Side-chain swaps in a minibinder against a DUF7684 domain-containing protein

The target is a DUF7684 domain-containing protein from Oxalobacteraceae.

Target sequence: MQAHKAHYLQLRPHDALPDLKHLAPFMAVVVIDDDSDEMWRWDVARWLVDSGCRYMLAWGKECASWNEAVEDAALEAFDYEDVAPEQSVLTTAHEDEDLDEVFWFARHRASHPALRFSTAVILHVAMRGRPDELLAQFADA

Starting binder sequence: SRAAELMGRQLGRAQRFVAVFLENYPVSGADRARFEELLARMEEAAKSTSPESVKRFFRYFKEFMAIILRVR

Predicted complex (target, then binder):
């Protein structure tokens, strides 16, 4: 039950945001290699929540800001009202960890009070992609 | 309080977004005026943490963001 099907998606500020609703509900591990504009972070965060992300783990540059963006997007999506447990969006920012520790946490310890995730999306915020490296690192965690 | 913290955070974000948005997107005079009005209303609502003021704040903030999404 801990085997996650991992998807890799690289994001750059001008890229179209693909439709991921068929993966819902999913967890996302946001791996941030590059600085980002605040408005773009908000656009991506809204897209993640609308796509059915229900647990987002952030690692890398400005990961606390990415965490905050997704928290805010979730509040906006539900009109700042209480939500059913299945609709709640959990976020964690991993400032003092190595990426392999975050992948291990995502695979083995991360839990949602109402949902179980068979799908993880590695969301790579970077101008240069590293799909083979990140997918292997996630699989080996 | 949690509500005061969230309102302050969203107000700051709205102020920053207006500056960036007007620089990078064509905005009608009516939309500029509405941004200014909504910011003023958010600032006033944020002075109180009563449930009514908090509800008004987030209603204004939601309208603010909806305009950004519509005109981009």
């Amino acid at each position: 039950m801990q085997a996650h099907k991992a998807h890799y998606l690289q994001l750059r500020p001008h890229d179209a945001l693909p439709d991921l609703k068929h993966l819902a509900p999913f967890m996302a591990v946001v791996v941030i290699d590059d600085d980002s504009d605040e408005m773009w972070r908000w656009d991506v965060a809204r897209w993640l929540v609308d796509s059915g992300c229900r647990y987002m783990l952030a690692w890398g540059k400005e990961c606390a800001s990415w965490n905050e963006a997704v928290e805010d997007a979730a509040l906006e999506a539900f009109d700042y009202e209480d939500v059913a447990p299945e609709q709640s969006v959990l976020t964690t920012a991993h400032e003092d960890e190595d990426l392999d520790e975050v992948f291990w946490f995502a695979r083995h310890r991360a839990s949602h009070p109402a949902l179980r995730f068979s799908t993880a999306v590695i969301l790579h915020v970077a101008m240069r992609g590293r799909p083979d490296e990140l997918l292997a690192q996630f699989a080996d965690a | 309080s949690r509500a005061a913290e969230l309102m302050g955070r969203q107000l700051g974000r709205a102020q920053r977004f207006v500056a960036v948005f007007l620089e990078n997107y064509p905005v009608s005079g009516a939309d500029r005026a509405r941004f200014e009005e909504l910011l003023a209303r958010m600032e006033e609502a944020a002075k109180s943490t009563s449930p009514e003021s908090v509800k008004r704040f987030f209603r204004y903030f939601k309208e603010f963001m909806a305009i950004i999404l519509r005109v981009r």

All complexes here are modeled, so both the structures and the binding outcomes are predictions rather than measurements.

1. Phe17→Val, in the binder's first helix, is predicted to weaken binding. The phenylalanine ring lies against the target's Glu38, Met39 and Trp42. The valine variant cannot be placed with confidence, so its contacts are uncertain, but a much shorter side chain probably cannot cover the same patch. The starting design remains the incumbent, the best design so far and the basis for the next swap.

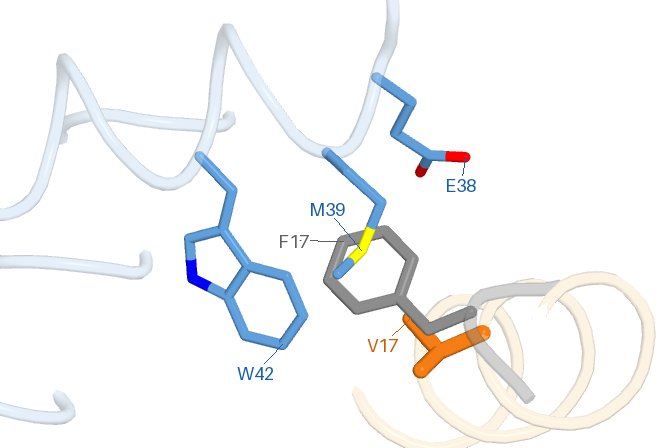
Binder Phe17→Val, with the old side chain in gray, the new one in orange and target Glu38, Met39 and Trp42 in blue. Each close-up shows one of several predicted models, with close polar atoms joined by dashes; the text goes by what most predictions agree on, which may be fewer bonds.

2. Leu69→Asp, in the binder's third helix, is predicted to strengthen binding greatly. Leucine rests on target Trp42 and Arg46, whereas aspartate forms a salt bridge with Arg46. That pairing apparently outweighs the cost of sitting near the target's negative Asp43. Elsewhere, binder Gln10 moves its hydrogen bond from target Asp72 to Tyr80, and binder Phe61 gains contact with target Trp42. The swap is carried forward.

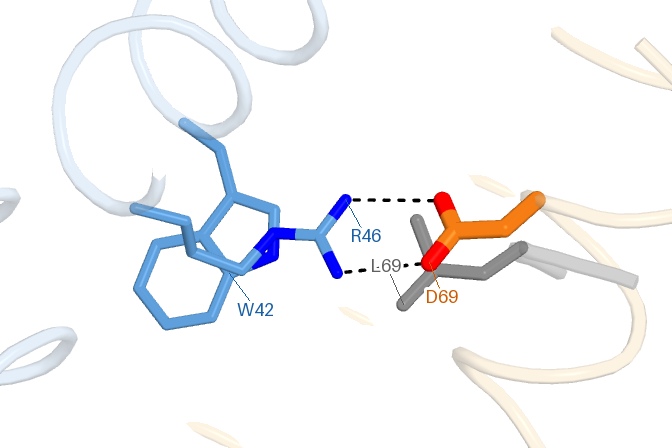
Binder Leu69→Asp beside target Trp42 and Arg46.

3. Leu6→Phe/Lys62→Met, spanning the first and third helices, is predicted to be deleterious. Phenylalanine touches target Leu75, as leucine does. Methionine gives up the lysine's salt bridge to target Asp79 and only grazes that residue and Glu76. The lost charge pair is a plausible cause, but this step cannot separate it from the added bulk at binder position 6. Neither swap is kept.

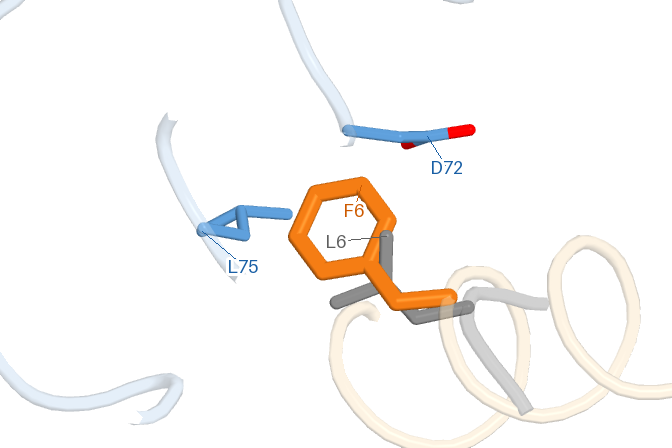
Binder Leu6→Phe with target Asp72 and Leu75.

4. Arg9→Asp, in the first helix, is predicted to weaken binding sharply. Arginine lies along target Glu68 and forms a salt bridge with target Asp72. Aspartate puts a negative charge beside that same carboxylate, so attraction likely turns into repulsion. The incumbent keeps its arginine.

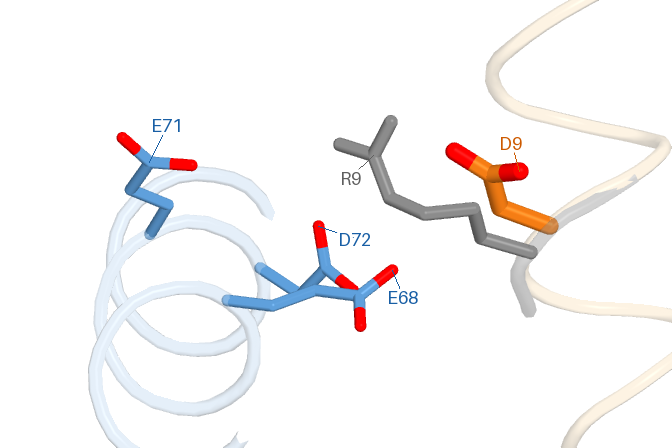
Binder Arg9→Asp with target Glu68, Glu71 and Asp72.

5. Gln10→Glu, one residue further along, is predicted to be deleterious. The two side chains have nearly the same shape, but glutamate is charged and lacks the amide's hydrogen-bond donor. The bond to target Tyr80 disappears, and the new carboxylate sits against target Asp72, which probably repels it. Binder Phe61 also loses contact with target Trp42 and Glu76. Glutamine stays.

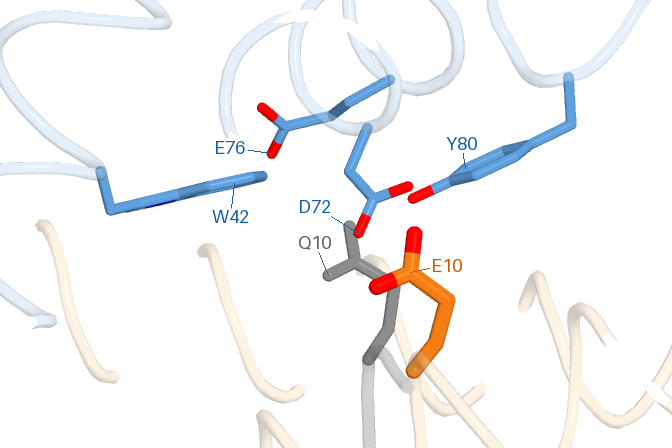
Binder Gln10→Glu among target Trp42, Asp72, Glu76 and Tyr80.

6. Phe21→Val, in the first helix, is predicted to be strongly beneficial. Both side chains contact target Met39, but with valine in place, binder Val20 reaches Met39 too, and binder Lys62 adds a salt bridge to target Glu76. The smaller residue may let the helices settle more comfortably against the target while preserving a nonpolar contact. This variant becomes the incumbent.

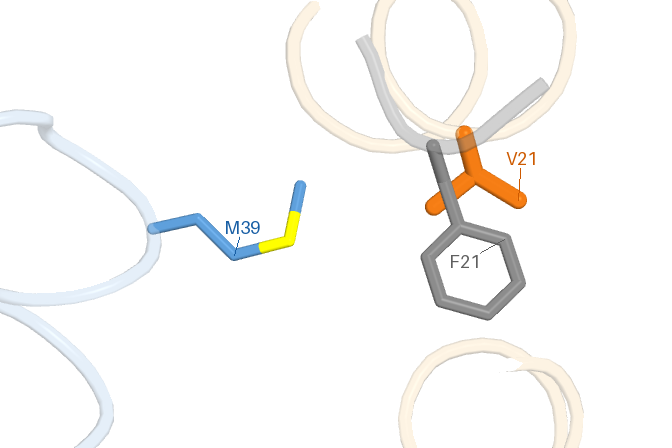
Binder Phe21→Val next to target Met39.

7. With Gln10→Met, binding is predicted to weaken. Methionine is long and flexible enough to lie against target Asp72 and Tyr80, but it does not reproduce glutamine's hydrogen bond to the tyrosine. Binder Phe61 and Lys62 also lose their contacts with target Glu76. Nonpolar contact seems a poor substitute for the amide here, and the swap is dropped.

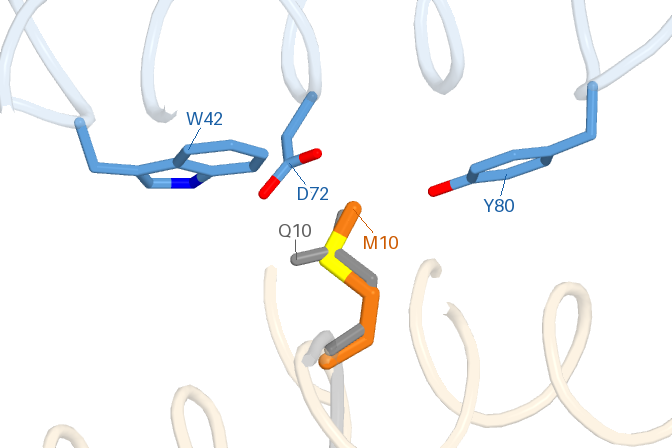
Binder Gln10→Met with target Trp42, Asp72 and Tyr80.

8. Gln10→Ile is predicted to be strongly deleterious. Isoleucine only brushes target Asp72 and offers no hydrogen bond to Tyr80, while binder Phe61 and Lys62 again disengage from target Glu76. Shorter than methionine and branched near the backbone, isoleucine may lack the reach as well as the polarity this site favors. The incumbent stands.

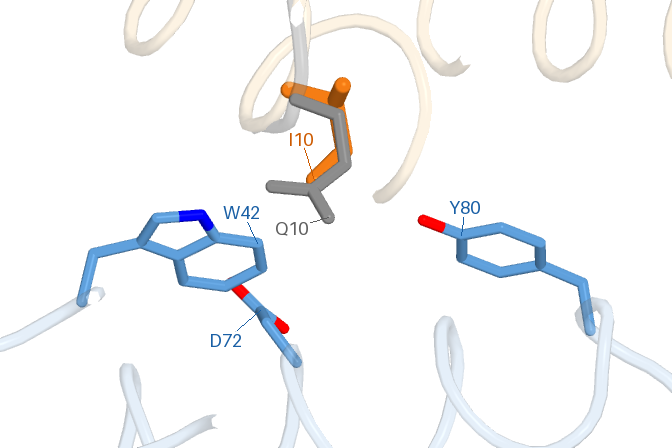
Binder Gln10→Ile alongside target Trp42, Asp72 and Tyr80.

9. Leu6→Ile/Arg13→Lys, both in the first helix, is predicted to be neutral. Isoleucine keeps the contact with target Leu75 and adds Tyr80. Lysine does much what arginine does, resting on target Trp42 and pairing with Asp72. Both swaps conserve the chemistry of their positions, which fits the outcome, although opposing effects could also be canceling. The pair is not adopted.

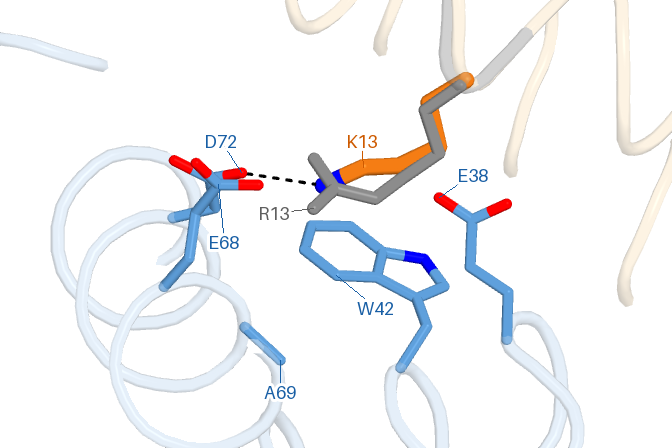
Binder Arg13→Lys with target Glu38, Trp42, Glu68, Ala69 and Asp72.

10. Leu6→Ile/Phe64→Thr is predicted to strengthen binding. Isoleucine again touches target Leu75 and Tyr80, and binder Gln10 gains contact with target Asp72. Binder position 64, in the third helix, has no consistent target contact with either side chain. The same gains appear in step 9 without a benefit, so contacts alone do not explain the result, and neither swap can take sole credit. Both enter the incumbent.

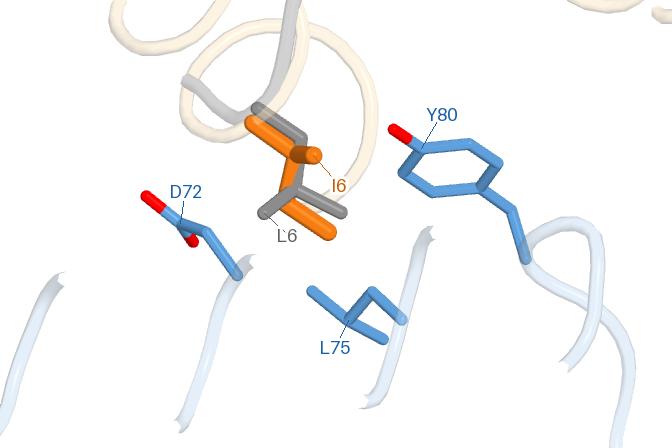
Binder Leu6→Ile near target Asp72, Leu75 and Tyr80.

11. Ile6→Val is predicted to leave binding about the same. Valine is one carbon smaller but shares isoleucine's branching, and it still reaches target Leu75 and Tyr80. The extra carbon therefore seems to add little against this nonpolar patch. The incumbent retains isoleucine.

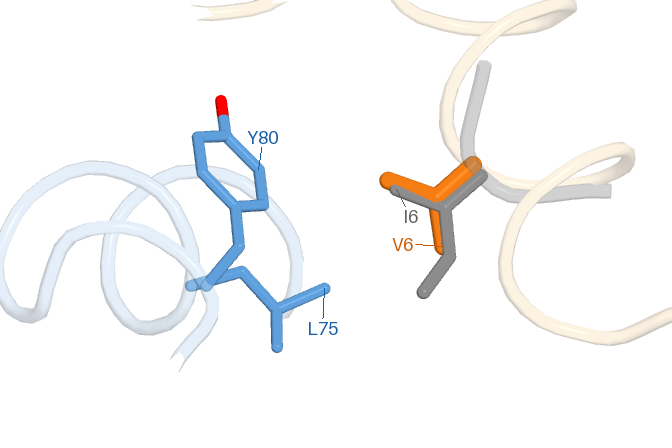
Binder Ile6→Val with target Leu75 and Tyr80.

12. At the same position, Ile6→Tyr is predicted to be deleterious. Tyrosine also contacts target Leu75 and Tyr80, and binder Lys62 even gains a hydrogen bond to the backbone of target Glu76. These contacts do not account for the decline, though a large ring with a polar tip may fit less well than a compact aliphatic group. The swap is discarded.

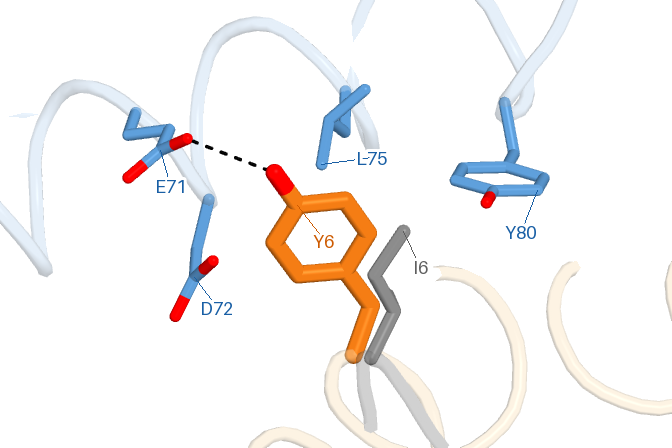
Binder Ile6→Tyr with target Glu71, Asp72, Leu75 and Tyr80.

13. Gln10→Lys is predicted to weaken binding substantially. Locally, lysine looks well suited: it keeps a hydrogen bond to target Tyr80 and adds one to the backbone of Asp72. Elsewhere, however, binder Ile6, Val21 and Lys62 lose their respective contacts with target Tyr80, Met39 and Glu76. Accommodating a longer, charged residue beside the binder's Arg9 and Arg13 may shift the wider interface. Glutamine is retained.

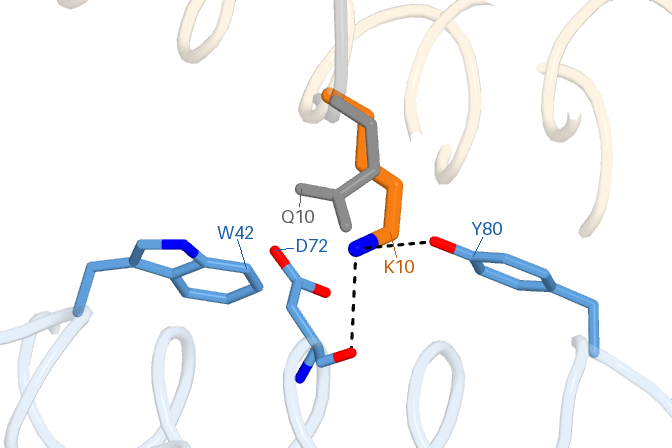
Binder Gln10→Lys beside target Trp42, Asp72 and Tyr80.

14. Phe17→Ala is predicted to be deleterious. Where the ring spans target Glu38, Met39 and Trp42, the remaining methyl group scarcely reaches Met39. Together with the valine in step 1, this suggests that the position needs a large nonpolar surface to cover that part of the target helix. The incumbent is unchanged.

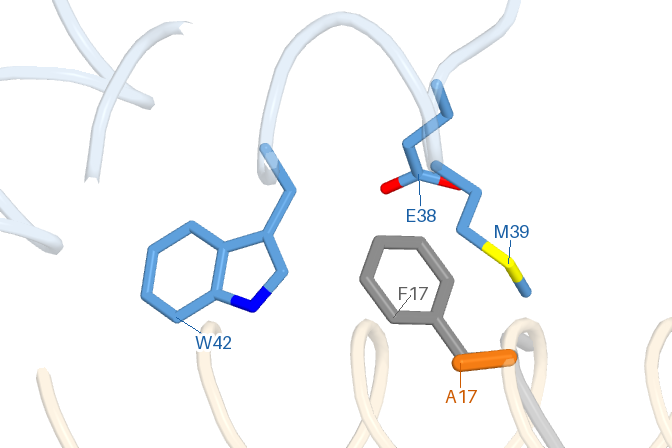
Binder Phe17→Ala with target Glu38, Met39 and Trp42.

15. For Arg2→Glu/Phe58→Leu, the prediction is weaker binding. Binder position 2 makes no lasting target contact before or after. In the third helix, Phe58 lies against target Tyr80, while leucine touches Glu76 and Asp79 as well. Binder Val54 gains contact with target Tyr80, but binder Gln10 loses its hydrogen bond to it. Removing the aromatic partner may change how that tyrosine is held, though this step alone cannot assign the blame. Both swaps are dropped.

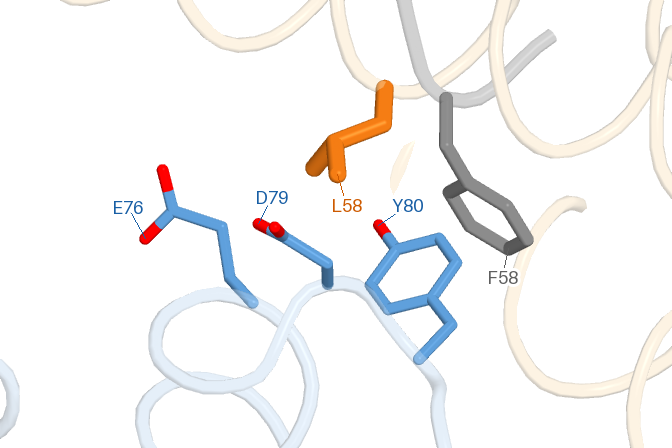
Binder Phe58→Leu near target Glu76, Asp79 and Tyr80.

16. Val20→Thr/Asp69→Tyr is predicted to be deleterious. Threonine, in the first helix, makes fuller contact with target Met39 than valine does. Tyrosine hydrogen-bonds to target Trp42, Asp43 and Arg46 but forfeits the salt bridge to Arg46, and binder Phe61 and Lys62 lose hold of target Glu76. Neutral hydrogen bonds may not repay the lost charge pairing, although the threonine could also contribute. The incumbent stays as it is.

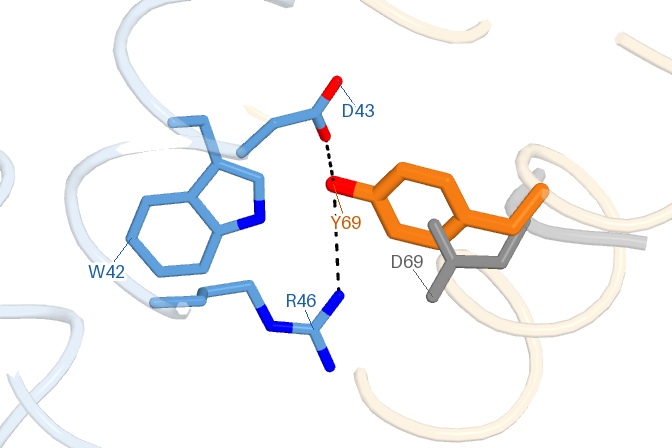
Binder Asp69→Tyr with target Trp42, Asp43 and Arg46.

17. On its own, Arg2→Glu is predicted to be neutral. Neither side chain engages the target consistently from this spot at the start of the first helix, which probably explains why a charge reversal is tolerated. The result points to Phe58→Leu as the likely source of the decline in step 15. Arginine remains in the incumbent.

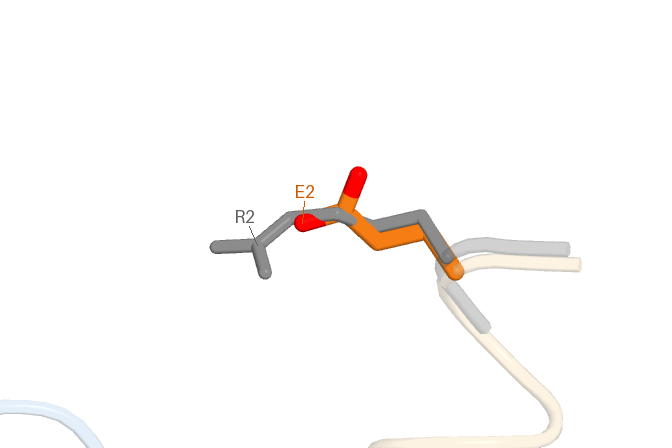
Binder Arg2→Glu, with no target residue near enough to be drawn.

18. Gln10→Phe is predicted to weaken binding. The ring rests against target Asp72 and Leu75 but cannot supply the hydrogen bond to Tyr80, and the salt bridge from binder Lys62 to target Glu76 is lost. As with methionine and isoleucine, a nonpolar group seems less suited than an amide to the space beside a carboxylate. The swap is not kept.

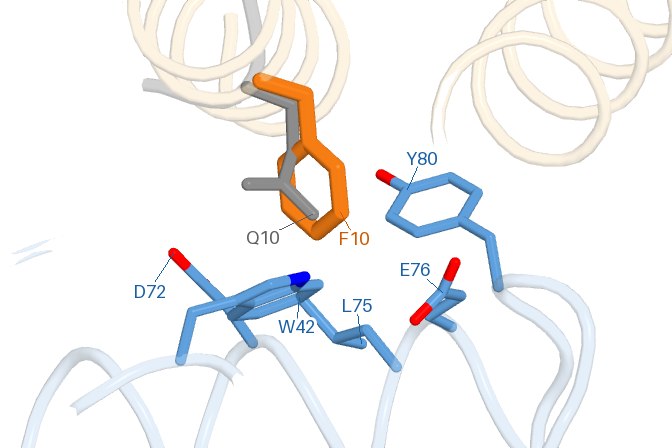
Binder Gln10→Phe among target Trp42, Asp72, Leu75, Glu76 and Tyr80.

19. Phe61→Asp, in the third helix, is predicted to be deleterious. Phenylalanine lies against target Trp42 and Glu76. Aspartate gives up that packing and brings a negative charge close to Glu76, which also loses its salt bridge with binder Lys62. Lost nonpolar contact and charge repulsion probably both contribute, and the incumbent keeps phenylalanine.

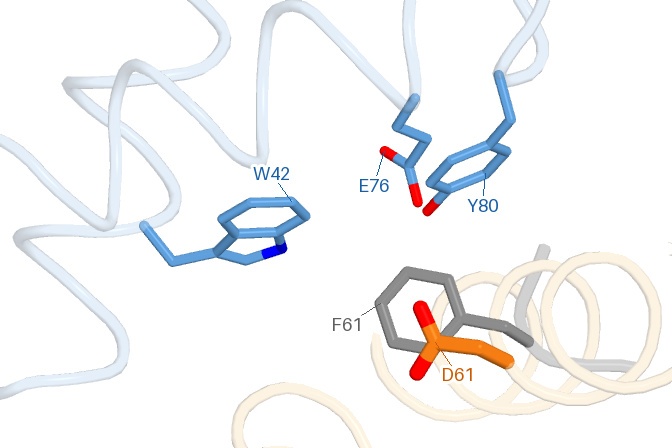
Binder Phe61→Asp with target Trp42, Glu76 and Tyr80.

The best design overall is the incumbent from step 10, which carries Leu6→Ile/Phe21→Val/Phe64→Thr/Leu69→Asp. It is predicted to bind far more strongly than the starting design, and its interface is modeled with confidence.

Final binder sequence: SRAAEIMGRQLGRAQRFVAVVLENYPVSGADRARFEELLARMEEAAKSTSPESVKRFFRYFKETMAIIDRVR

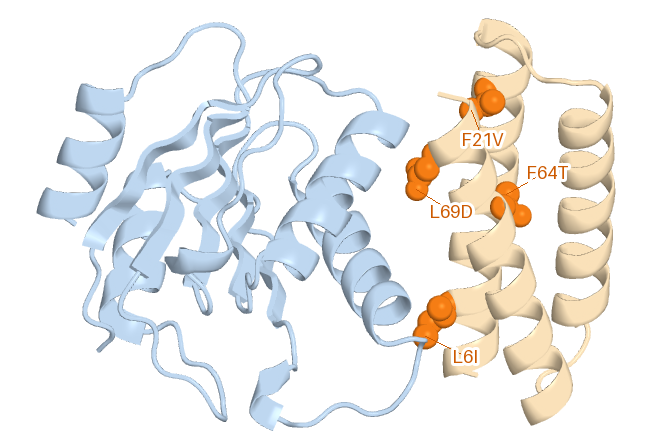
The whole final complex, with the target in pale blue, the binder in pale orange and side chains that differ from the start as orange spheres.

The predictions favor a binder that covers the target's exposed nonpolar residues and complements the charges around them. Binder Phe17, Phe61 and Met65 gather around target Trp42, and binder Phe58 meets target Tyr80; the tested replacements suggest keeping these phenylalanines. Smaller branched side chains suit other sites: isoleucine or valine at binder position 6, against target Leu75 and Tyr80, and valine at position 21, against target Met39.

The target surface is largely acidic. In the model, binder Arg9 and Arg13 pair with target Asp72, binder Arg16 with target Glu38, binder Lys62 with target Glu76 and Asp79, and binder Arg72 with target Asp43. Charge preferences are local, however. Binder position 69 favors aspartate opposite target Arg46, and position 10 favors neutral glutamine, hydrogen-bonded to target Tyr80, over every alternative tried. On the binder, the predictions argue against acidic residues at positions 9, 10 and 61, lysine or nonpolar residues at 10, small side chains at 17, and aromatic bulk at 6 and 21.